The site on the HTH LytTR-type domain-containing protein from Listeria weihenstephanensis poses a problem of mixed chemistry. It is a largely helical surface where aliphatic side chains and a methionine lie among carboxylates and other polar groups, so a binder has to cover the greasy parts without paying too much to strip water from their neighbours. Here the binder was a nanobody, altered one substitution at a time, always from the best design so far, called the working design. All structures and binding changes described are computational predictions, and none was observed experimentally.

Target sequence: MILLREEPQAKIPIYIHEQDTELRNNMVAYIENFIETEQLEMRVVLATGDPVDLLETVRKKNRPGICILDSTYKHFLELANAIKMDYPRGFIMYTASPLELEALRGKVTNYIMKYDYRKIASWLIECFQKSKKVKKYLAIADGSKFRYEALKDILYITAALEPRRLLLSSRNRHIEFYGRLKEIEPQLNDHFIKISRSVIVNQDYIKSVDASKGIINLTNGEQLNIPKSL

Starting nanobody, numbered sequentially along the chain rather than by an antibody scheme: QVQLVESGGGLVQAGGSLRLSCAASGSLFGTINMGWYRQAPGKQRELVAAINSRGRTNYADSVKGRFTISRDNAKNTVYLQMNSLKPGDTAVYYCNLLLELGRQLLVYWGQGTQVTVSS

Folding the sequences together gives this model.
Amino acid sequence: MILLREEPQAKIPIYIHEQDTELRNNMVAYIENFIETEQLEMRVVLATGDPVDLLETVRKKNRPGICILDSTYKHFLELANAIKMDYPRGFIMYTASPLELEALRGKVTNYIMKYDYRKIASWLIECFQKSKKVKKYLAIADGSKFRYEALKDILYITAALEPRRLLLSSRNRHIEFYGRLKEIEPQLNDHFIKISRSVIVNQDYIKSVDASKGIINLTNGEQLNIPKSL
Amino acid sequence: QVQLVESGGGLVQAGGSLRLSCAASGSLFGTINMGWYRQAPGKQRELVAAINSRGRTNYADSVKGRFTISRDNAKNTVYLQMNSLKPGDTAVYYCNLLLELGRQLLVYWGQGTQVTVSS
Repeated sequence: MILLREEPQAKIPIYIHEQDTELRNNMVAYIENFIETEQLEMRVVLATGDPVDLLETVRKKNRPGICILDSTYKHFLELANAIKMDYPRGFIMYTASPLELEALRGKVTNYIMKYDYRKIASWLIECFQKSKKVKKYLAIADGSKFRYEALKDILYITAALEPRRLLLSSRNRHIEFYGRLKEIEPQLNDHFIKISRSVIVNQDYIKSVDASKGIINLTNGEQLNIPKSL
Repeated sequence: QVQLVESGGGLVQAGGSLRLSCAASGSLFGTINMGWYRQAPGKQRELVAAINSRGRTNYADSVKGRFTISRDNAKNTVYLQMNSLKPGDTAVYYCNLLLELGRQLLVYWGQGTQVTVSS
């Protein structure tokens, strides 16, 4: 049935502006190796010394992403502002050299030294984690009105015995409502995994998995069965 | 090649309103956005509001809900409607224009207009 992977997720684009060619190439090489090693769903779309190339590419792709901007570029704040207007949910980090650090402290708070690859990597992980929380609520029918359940509180959703009804288990309660799993899937984030045609589980609430018995133990003491297929 | 002409500053009581205008002229092809920055004595210049050619806006947190930026594309003019003014809004307000020309980003500034909010 449904096991591990169904459809690829869109990779988060990374755009890099760095005026120094050698620094730019070294930063790209580090970031690409880090993404591969950690298997992050990210991709370096552009690395350029030309701020116009950066702005044009970000605007053409028309989707939120990660921008690493060279703070030694004289108009880096204006460039960042232009990006933010199109992508308010995107991420911007400024890279600095020692000579500009004092001037930068009063202008921005989110900067990293150009050769501090460990901090760049840590920040990329933070961006990846934050992007997974864009969706916050599931809207479910409750008679003639809607109830909104926080995704972070949902343990699992399963088909009910009655046709076109679903059971939702949250931290505080169980809810039965009209719907089909494929109709609610677009409202869920990637913390949720479909483990069968009838069950979607929030990975955050998995306590343990007994693969030999096909059992998932949840943090609230409940168990879910995994079909033994494949 | 680009000129920015500002107007509308002045003295106003706390809780009052002002409307700033900035008219752009000259070689405006390649304009990315226009907006307003402000600088109070002893402080660095900070963004207040900006609007791009697609109508998207960006506001400083300190002015959200009180200030509104708008533009008239036919006149190449942006407006900043400032409501519920506070003494902390006292500053010189500068019009700003970001433009792409010849594979360079160019930044133009107005001369600034004083806004003073008395308590």

## Leu105→Lys

The predicted outcome of Leu105→Lys, in CDR3, was a large loss of binding relative to the starting design. The leucine had rested against Val52, Tyr73 and Leu79 of the target, whereas the lysine variant could not be placed with confidence. That patch is hydrophobic, and burying an ammonium group there was probably too costly. The starting sequence remained the working design.

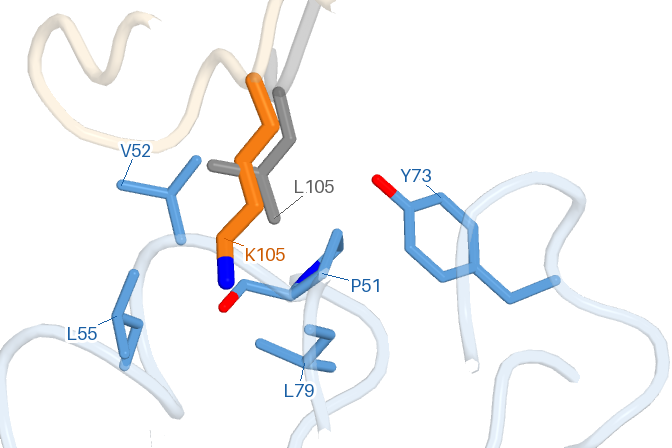
Leu105→Lys laid onto the earlier pose, with the old side chain gray, the new one orange, and target residues Pro51, Val52, Leu55, Tyr73 and Leu79 blue. In every panel, a dashed line is a polar contact in that particular model; the text follows the consensus of the predictions, so the two can differ.

## Arg56→Asn

When Arg56→Asn in CDR2 was evaluated, the computed verdict was beneficial. The arginine had lain against the target's Met85 and hydrogen-bonded to the backbone of its Asp86. The asparagine also hydrogen-bonded to that aspartate, while the nanobody's Arg54 now came close to the like-charged target Arg59. The gain may have come from shedding a long, flexible cation, although the contacts do not settle this. Asn56 was carried forward in the working design.

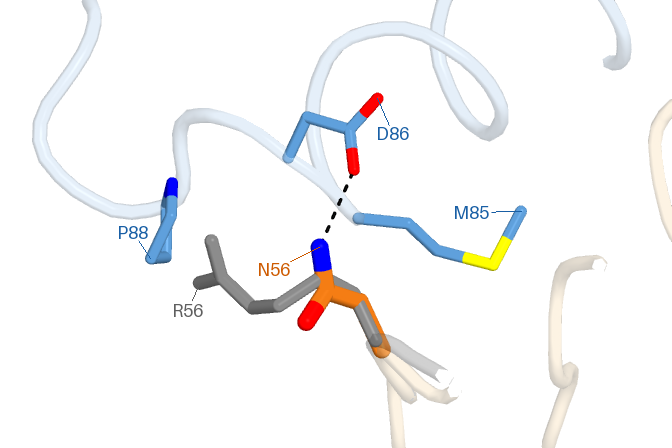
Arg56→Asn with target residues Met85, Asp86 and Pro88.

## Arg54→Gly

According to the prediction, the Arg54→Gly variant bound about as well as the working design. This CDR2 arginine had formed a salt bridge with target Asp86 while sitting near target Arg59, and glycine made no consistent contact. Elsewhere, nanobody Tyr37 picked up target Leu77 and Asn81, nanobody Gln44 reached target Ala103, and nanobody Glu100 left target Val52. Removing an attraction and a repulsion together may have roughly balanced out. The substitution was not kept.

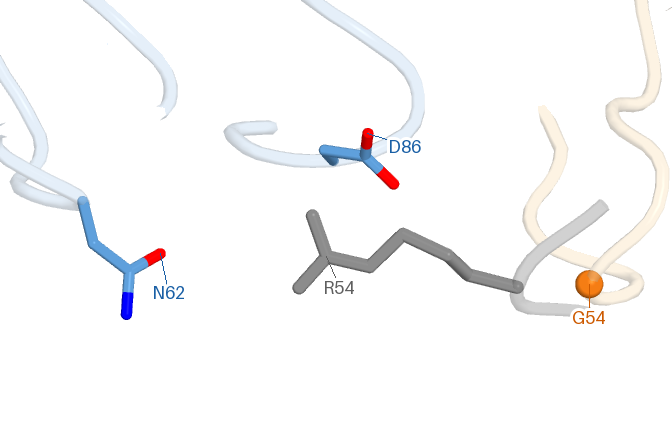
Arg54→Gly with target residues Asn62 and Asp86.

## Arg103→Ile

With Arg103→Ile in CDR3, modelled binding came out far weaker than for the working design. The arginine had made salt bridges to the target's Asp50 and Glu56 and leaned on its Val52. No reliable pose emerged for the isoleucine variant, which was discarded. Isoleucine could in principle supply a hydrophobic contact, but it offers nothing to a cluster of carboxylates, so the missing charge pairing is the likely cause.

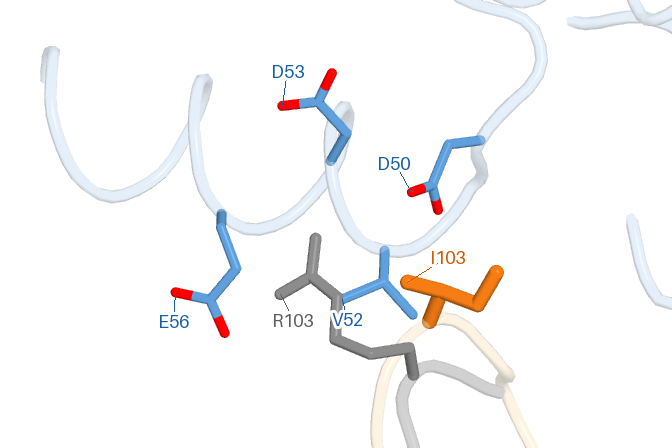
Arg103→Ile with target residues Asp50, Val52, Asp53 and Glu56.

## Leu105→Val

The computed effect of Leu105→Val on engagement of the target was a large loss. In the working design this CDR3 leucine touched target Val52 and Tyr73, and with valine the docking became uncertain. Valine is hydrophobic too, but it is shorter and branches at the β-carbon. Taken with the lysine result, this suggests that the position needs both a nonpolar character and leucine's reach or shape. The leucine stayed.

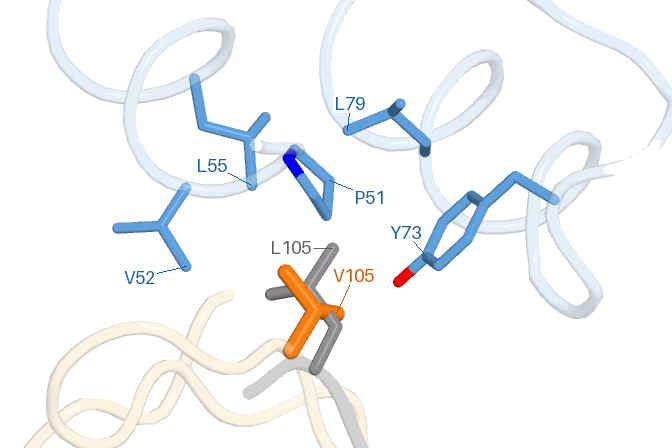
Leu105→Val with target residues Pro51, Val52, Leu55, Tyr73 and Leu79.

## Ile51→Ala

For Ile51→Ala in CDR2, the predicted verdict was detrimental. Isoleucine only grazed the target's Met85, and alanine did the same, so the contacts do not explain the loss. In nanobodies this residue commonly points into the domain, and a smaller side chain might give less support to the neighbours that face the target. The working design was unchanged.

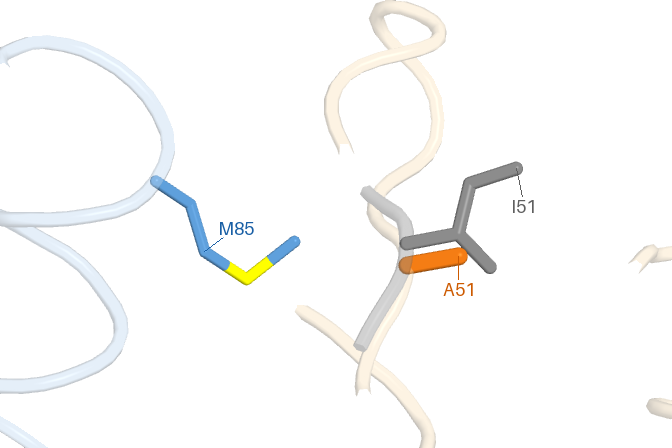
Ile51→Ala with target residue Met85.

## Leu98→Phe

The Leu98→Phe variant was predicted to bind better than the working design. Leucine at this CDR3 position had contacted only Glu78 of the target, whereas phenylalanine spread across the target's Glu78, Leu79 and Ala82. The broad ring probably filled space along the helix that leucine had left open, which seems to have outweighed a lost contact between nanobody Glu100 and target Val52. Phe98 joined Asn56 in the working design.

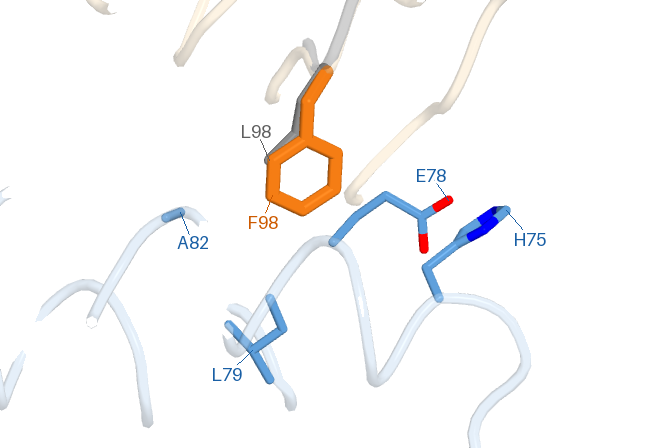
Leu98→Phe with target residues His75, Glu78, Leu79 and Ala82.

## Asn58→Gly

With Asn58→Gly in CDR2, computed binding fell far below that of the working design. The asparagine had hydrogen-bonded to target Asn81. The variant adopted a different pose, in which the glycine merely brushed the target's Glu36 and Thr37. Pairing between the two amides may help fix the nanobody's position on the helix, though glycine's extra backbone freedom could also have contributed. The asparagine was retained.

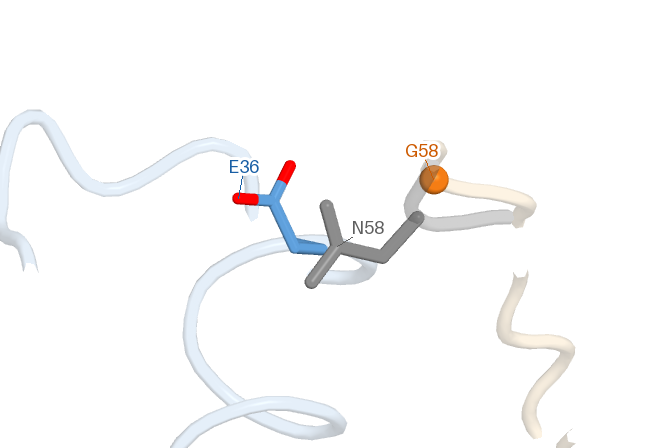
Asn58→Gly, with the earlier binder laid onto the new pose and target residue Glu36 drawn.

## Arg103→Trp

The outcome of Arg103→Trp was a large loss in predicted binding. In the working design the CDR3 arginine paired with three target carboxylates, Asp50, Asp53 and Glu56, and lay against target Val52. Tryptophan kept only a glancing contact with that valine. Since neither an aliphatic nor a large aromatic residue could stand in, this acidic corner appears to call for positive charge more than bulk. The design was dropped.

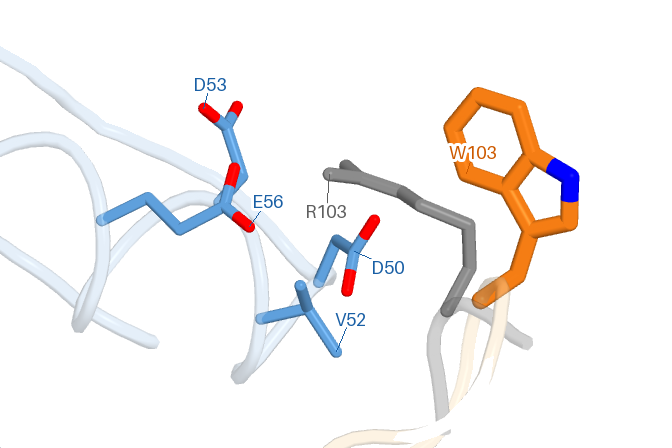
Arg103→Trp with target residues Asp50, Val52, Asp53 and Glu56.

## Ile51→Leu

The calculation judged Ile51→Leu detrimental relative to the working design. Both isomers made only marginal contact with target Met85, so again the interface offers no explanation. Leucine preserves the volume that alanine removed, which hints that isoleucine's particular branched shape matters for holding CDR2 in place. Isoleucine was kept.

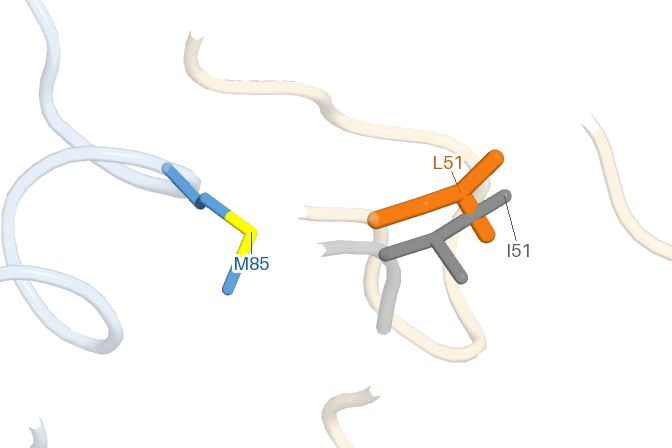
Ile51→Leu with target residue Met85.

## Val107→Asp

According to the prediction, the Val107→Asp variant bound worse than the working design. This CDR3 valine had sat against the target's His75 and Glu78. Aspartate kept both contacts and added a hydrogen bond to the histidine, which nanobody Phe98 now touched as well. However, it also put a carboxylate next to that of target Glu78, and repulsion and desolvation probably cost more than the new contacts returned. The substitution was set aside.

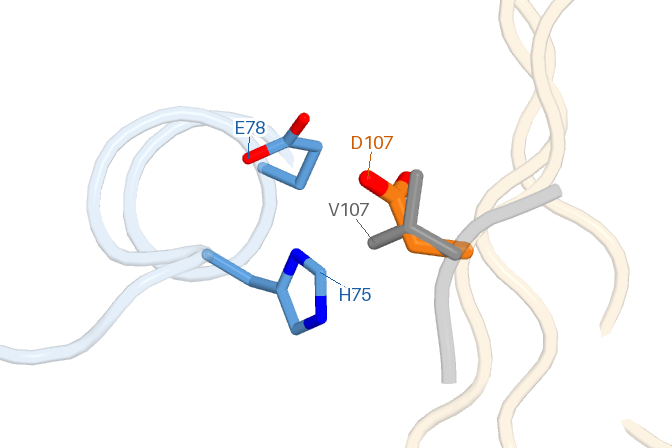
Val107→Asp with target residues His75 and Glu78.

## Phe98→Met

With Phe98→Met, predicted binding came out much weaker than for the working design. The CDR3 ring had covered target Glu78, Leu79 and Ala82, but methionine reached only the glutamate, just as leucine had. Both non-aromatic side chains thus missed the same two residues, supporting the idea that this stretch of helix rewards a wide, rigid surface. Phenylalanine stayed in place.

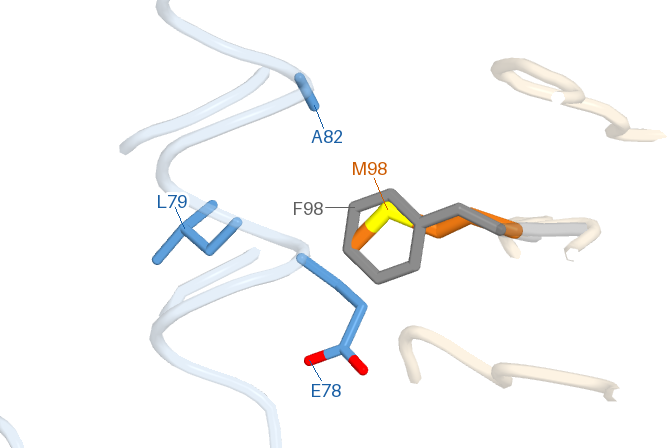
Phe98→Met, with the earlier binder laid onto the new pose and target residues Glu78, Leu79 and Ala82 drawn.

## Ala50→His

The modelled result of Ala50→His in CDR2 was a large loss of binding. The alanine's methyl group had nestled against target Met85, and the histidine variant yielded no trustworthy arrangement of the complex. The simplest reading is that the two surfaces approach too closely here to admit an imidazole ring. The working design kept its alanine.

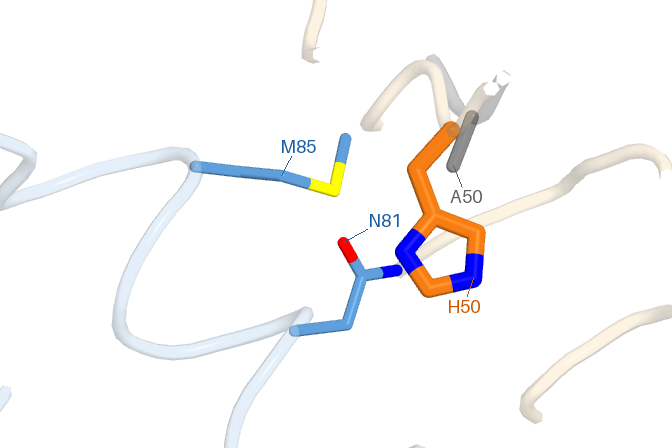
Ala50→His laid onto the earlier pose, with target residues Asn81 and Met85.

## Asn56→Tyr

On Asn56→Tyr, the computed verdict was that it made little difference. In the working design this CDR2 asparagine touched target Met85 and hydrogen-bonded to target Asp86, while tyrosine kept only the methionine contact. Either the ring compensated for the hydrogen bond, or that bond was worth little and the earlier gain here came mainly from removing arginine. Asparagine was retained.

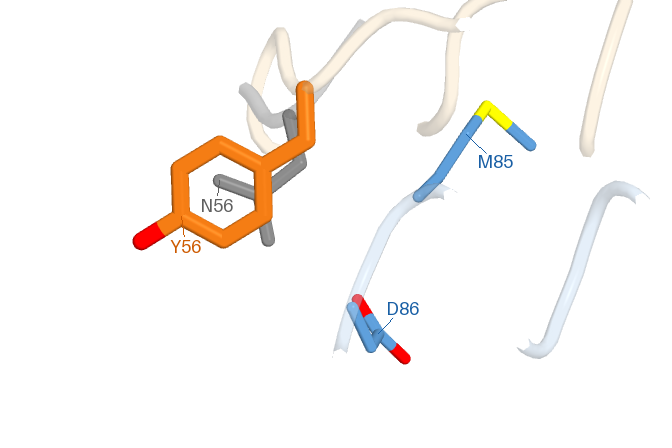
Asn56→Tyr with target residues Met85 and Asp86.

## Ala50→Thr

The Ala50→Thr variant was predicted to bind far worse than the working design. Threonine preserved alanine's contact with target Met85 and even added a hydrogen bond to target Asn81, so the contacts alone do not account for the drop. Together with the histidine result, it suggests a tight spot in which even a modestly larger or more polar side chain is costly. This design was not carried forward.

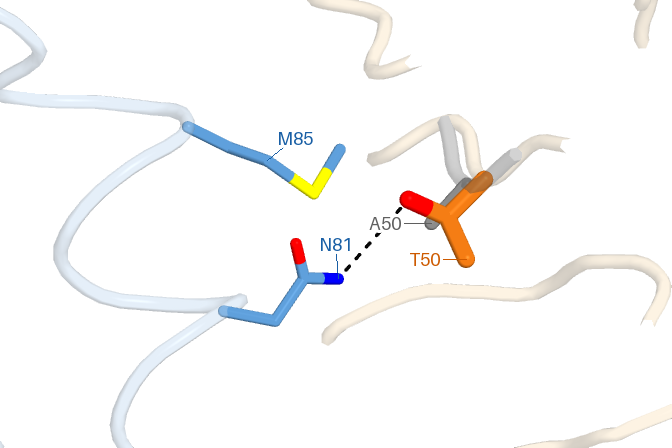
Ala50→Thr with target residues Asn81 and Met85.

## Arg54→Gly alongside Phe98

With Arg54→Gly, now made in the presence of Phe98, predicted binding came out stronger than for the working design. As before, the arginine's salt bridge to target Asp86 and its proximity to target Arg59 both disappeared, and glycine had no lasting contact. This time nanobody Leu105 gained a contact with target Leu55. The two backgrounds differed only at nanobody position 98, so the phenylalanine may have allowed a better fit once the arginine was gone, though the mechanism is uncertain. The substitution was kept.

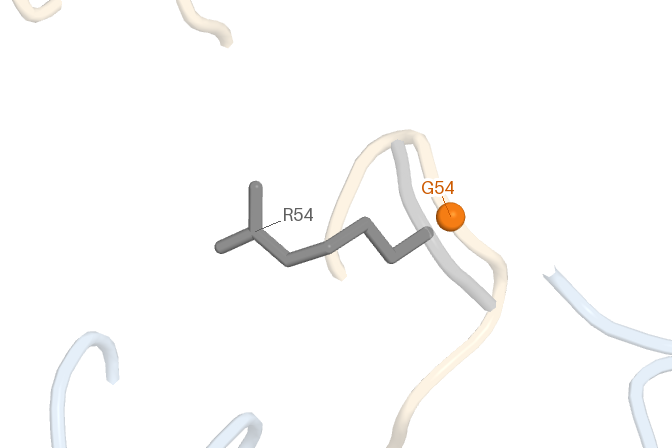
Arg54→Gly, with the earlier binder laid onto the new pose and no target residue near enough to be drawn.

The best design overall was Arg54→Gly/Arg56→Asn/Leu98→Phe. It had a confidently modelled interface and was predicted to bind far better than the starting nanobody.

Final sequence: QVQLVESGGGLVQAGGSLRLSCAASGSLFGTINMGWYRQAPGKQRELVAAINSGGNTNYADSVKGRFTISRDNAKNTVYLQMNSLKPGDTAVYYCNLFLELGRQLLVYWGQGTQVTVSS

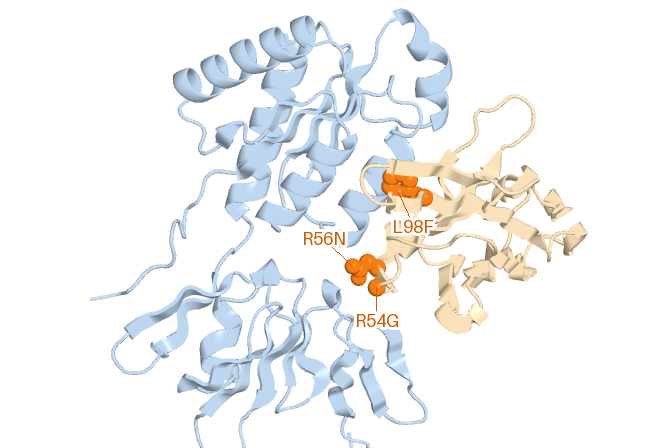
The whole final complex, with the target pale blue, the nanobody pale orange, and side chains that differ from the start shown as orange spheres.

## What this target wants from a binder

In CDR3, the predictions favor a positive charge beside well-fitted hydrophobic residues. Binder Arg103 meets the target's Asp50, Asp53 and Glu56, and binder Leu105 covers the patch around target Val52, where neither lysine nor valine served. An aromatic ring at binder position 98 spans target Glu78, Leu79 and Ala82, while an uncharged valine at binder position 107 suits target His75 and Glu78.

In CDR2, they favor a close fit around target Asn81 and Met85, with the binder providing a small Ala50, a hydrogen-bonding Asn58 and an Ile51 that probably supports the loop. Asparagine and tyrosine did about equally well at binder position 56, and glycine at 54 helped only once Phe98 was present. The binder's framework residues Tyr37, Gln44 and Leu47 and its loop residues Asn33, Asn52, Asn96 and Glu100 also contacted the target in the final model, but were never varied.

The predictions argue against enlarging binder position 50, removing the charge at 103, placing a carboxylate at 107, or keeping arginines at 54 and 56. They also caution against judging a substitution by its hydrogen bonds, since on this surface a new one did not appear to make up for poor fit or a nearby like charge.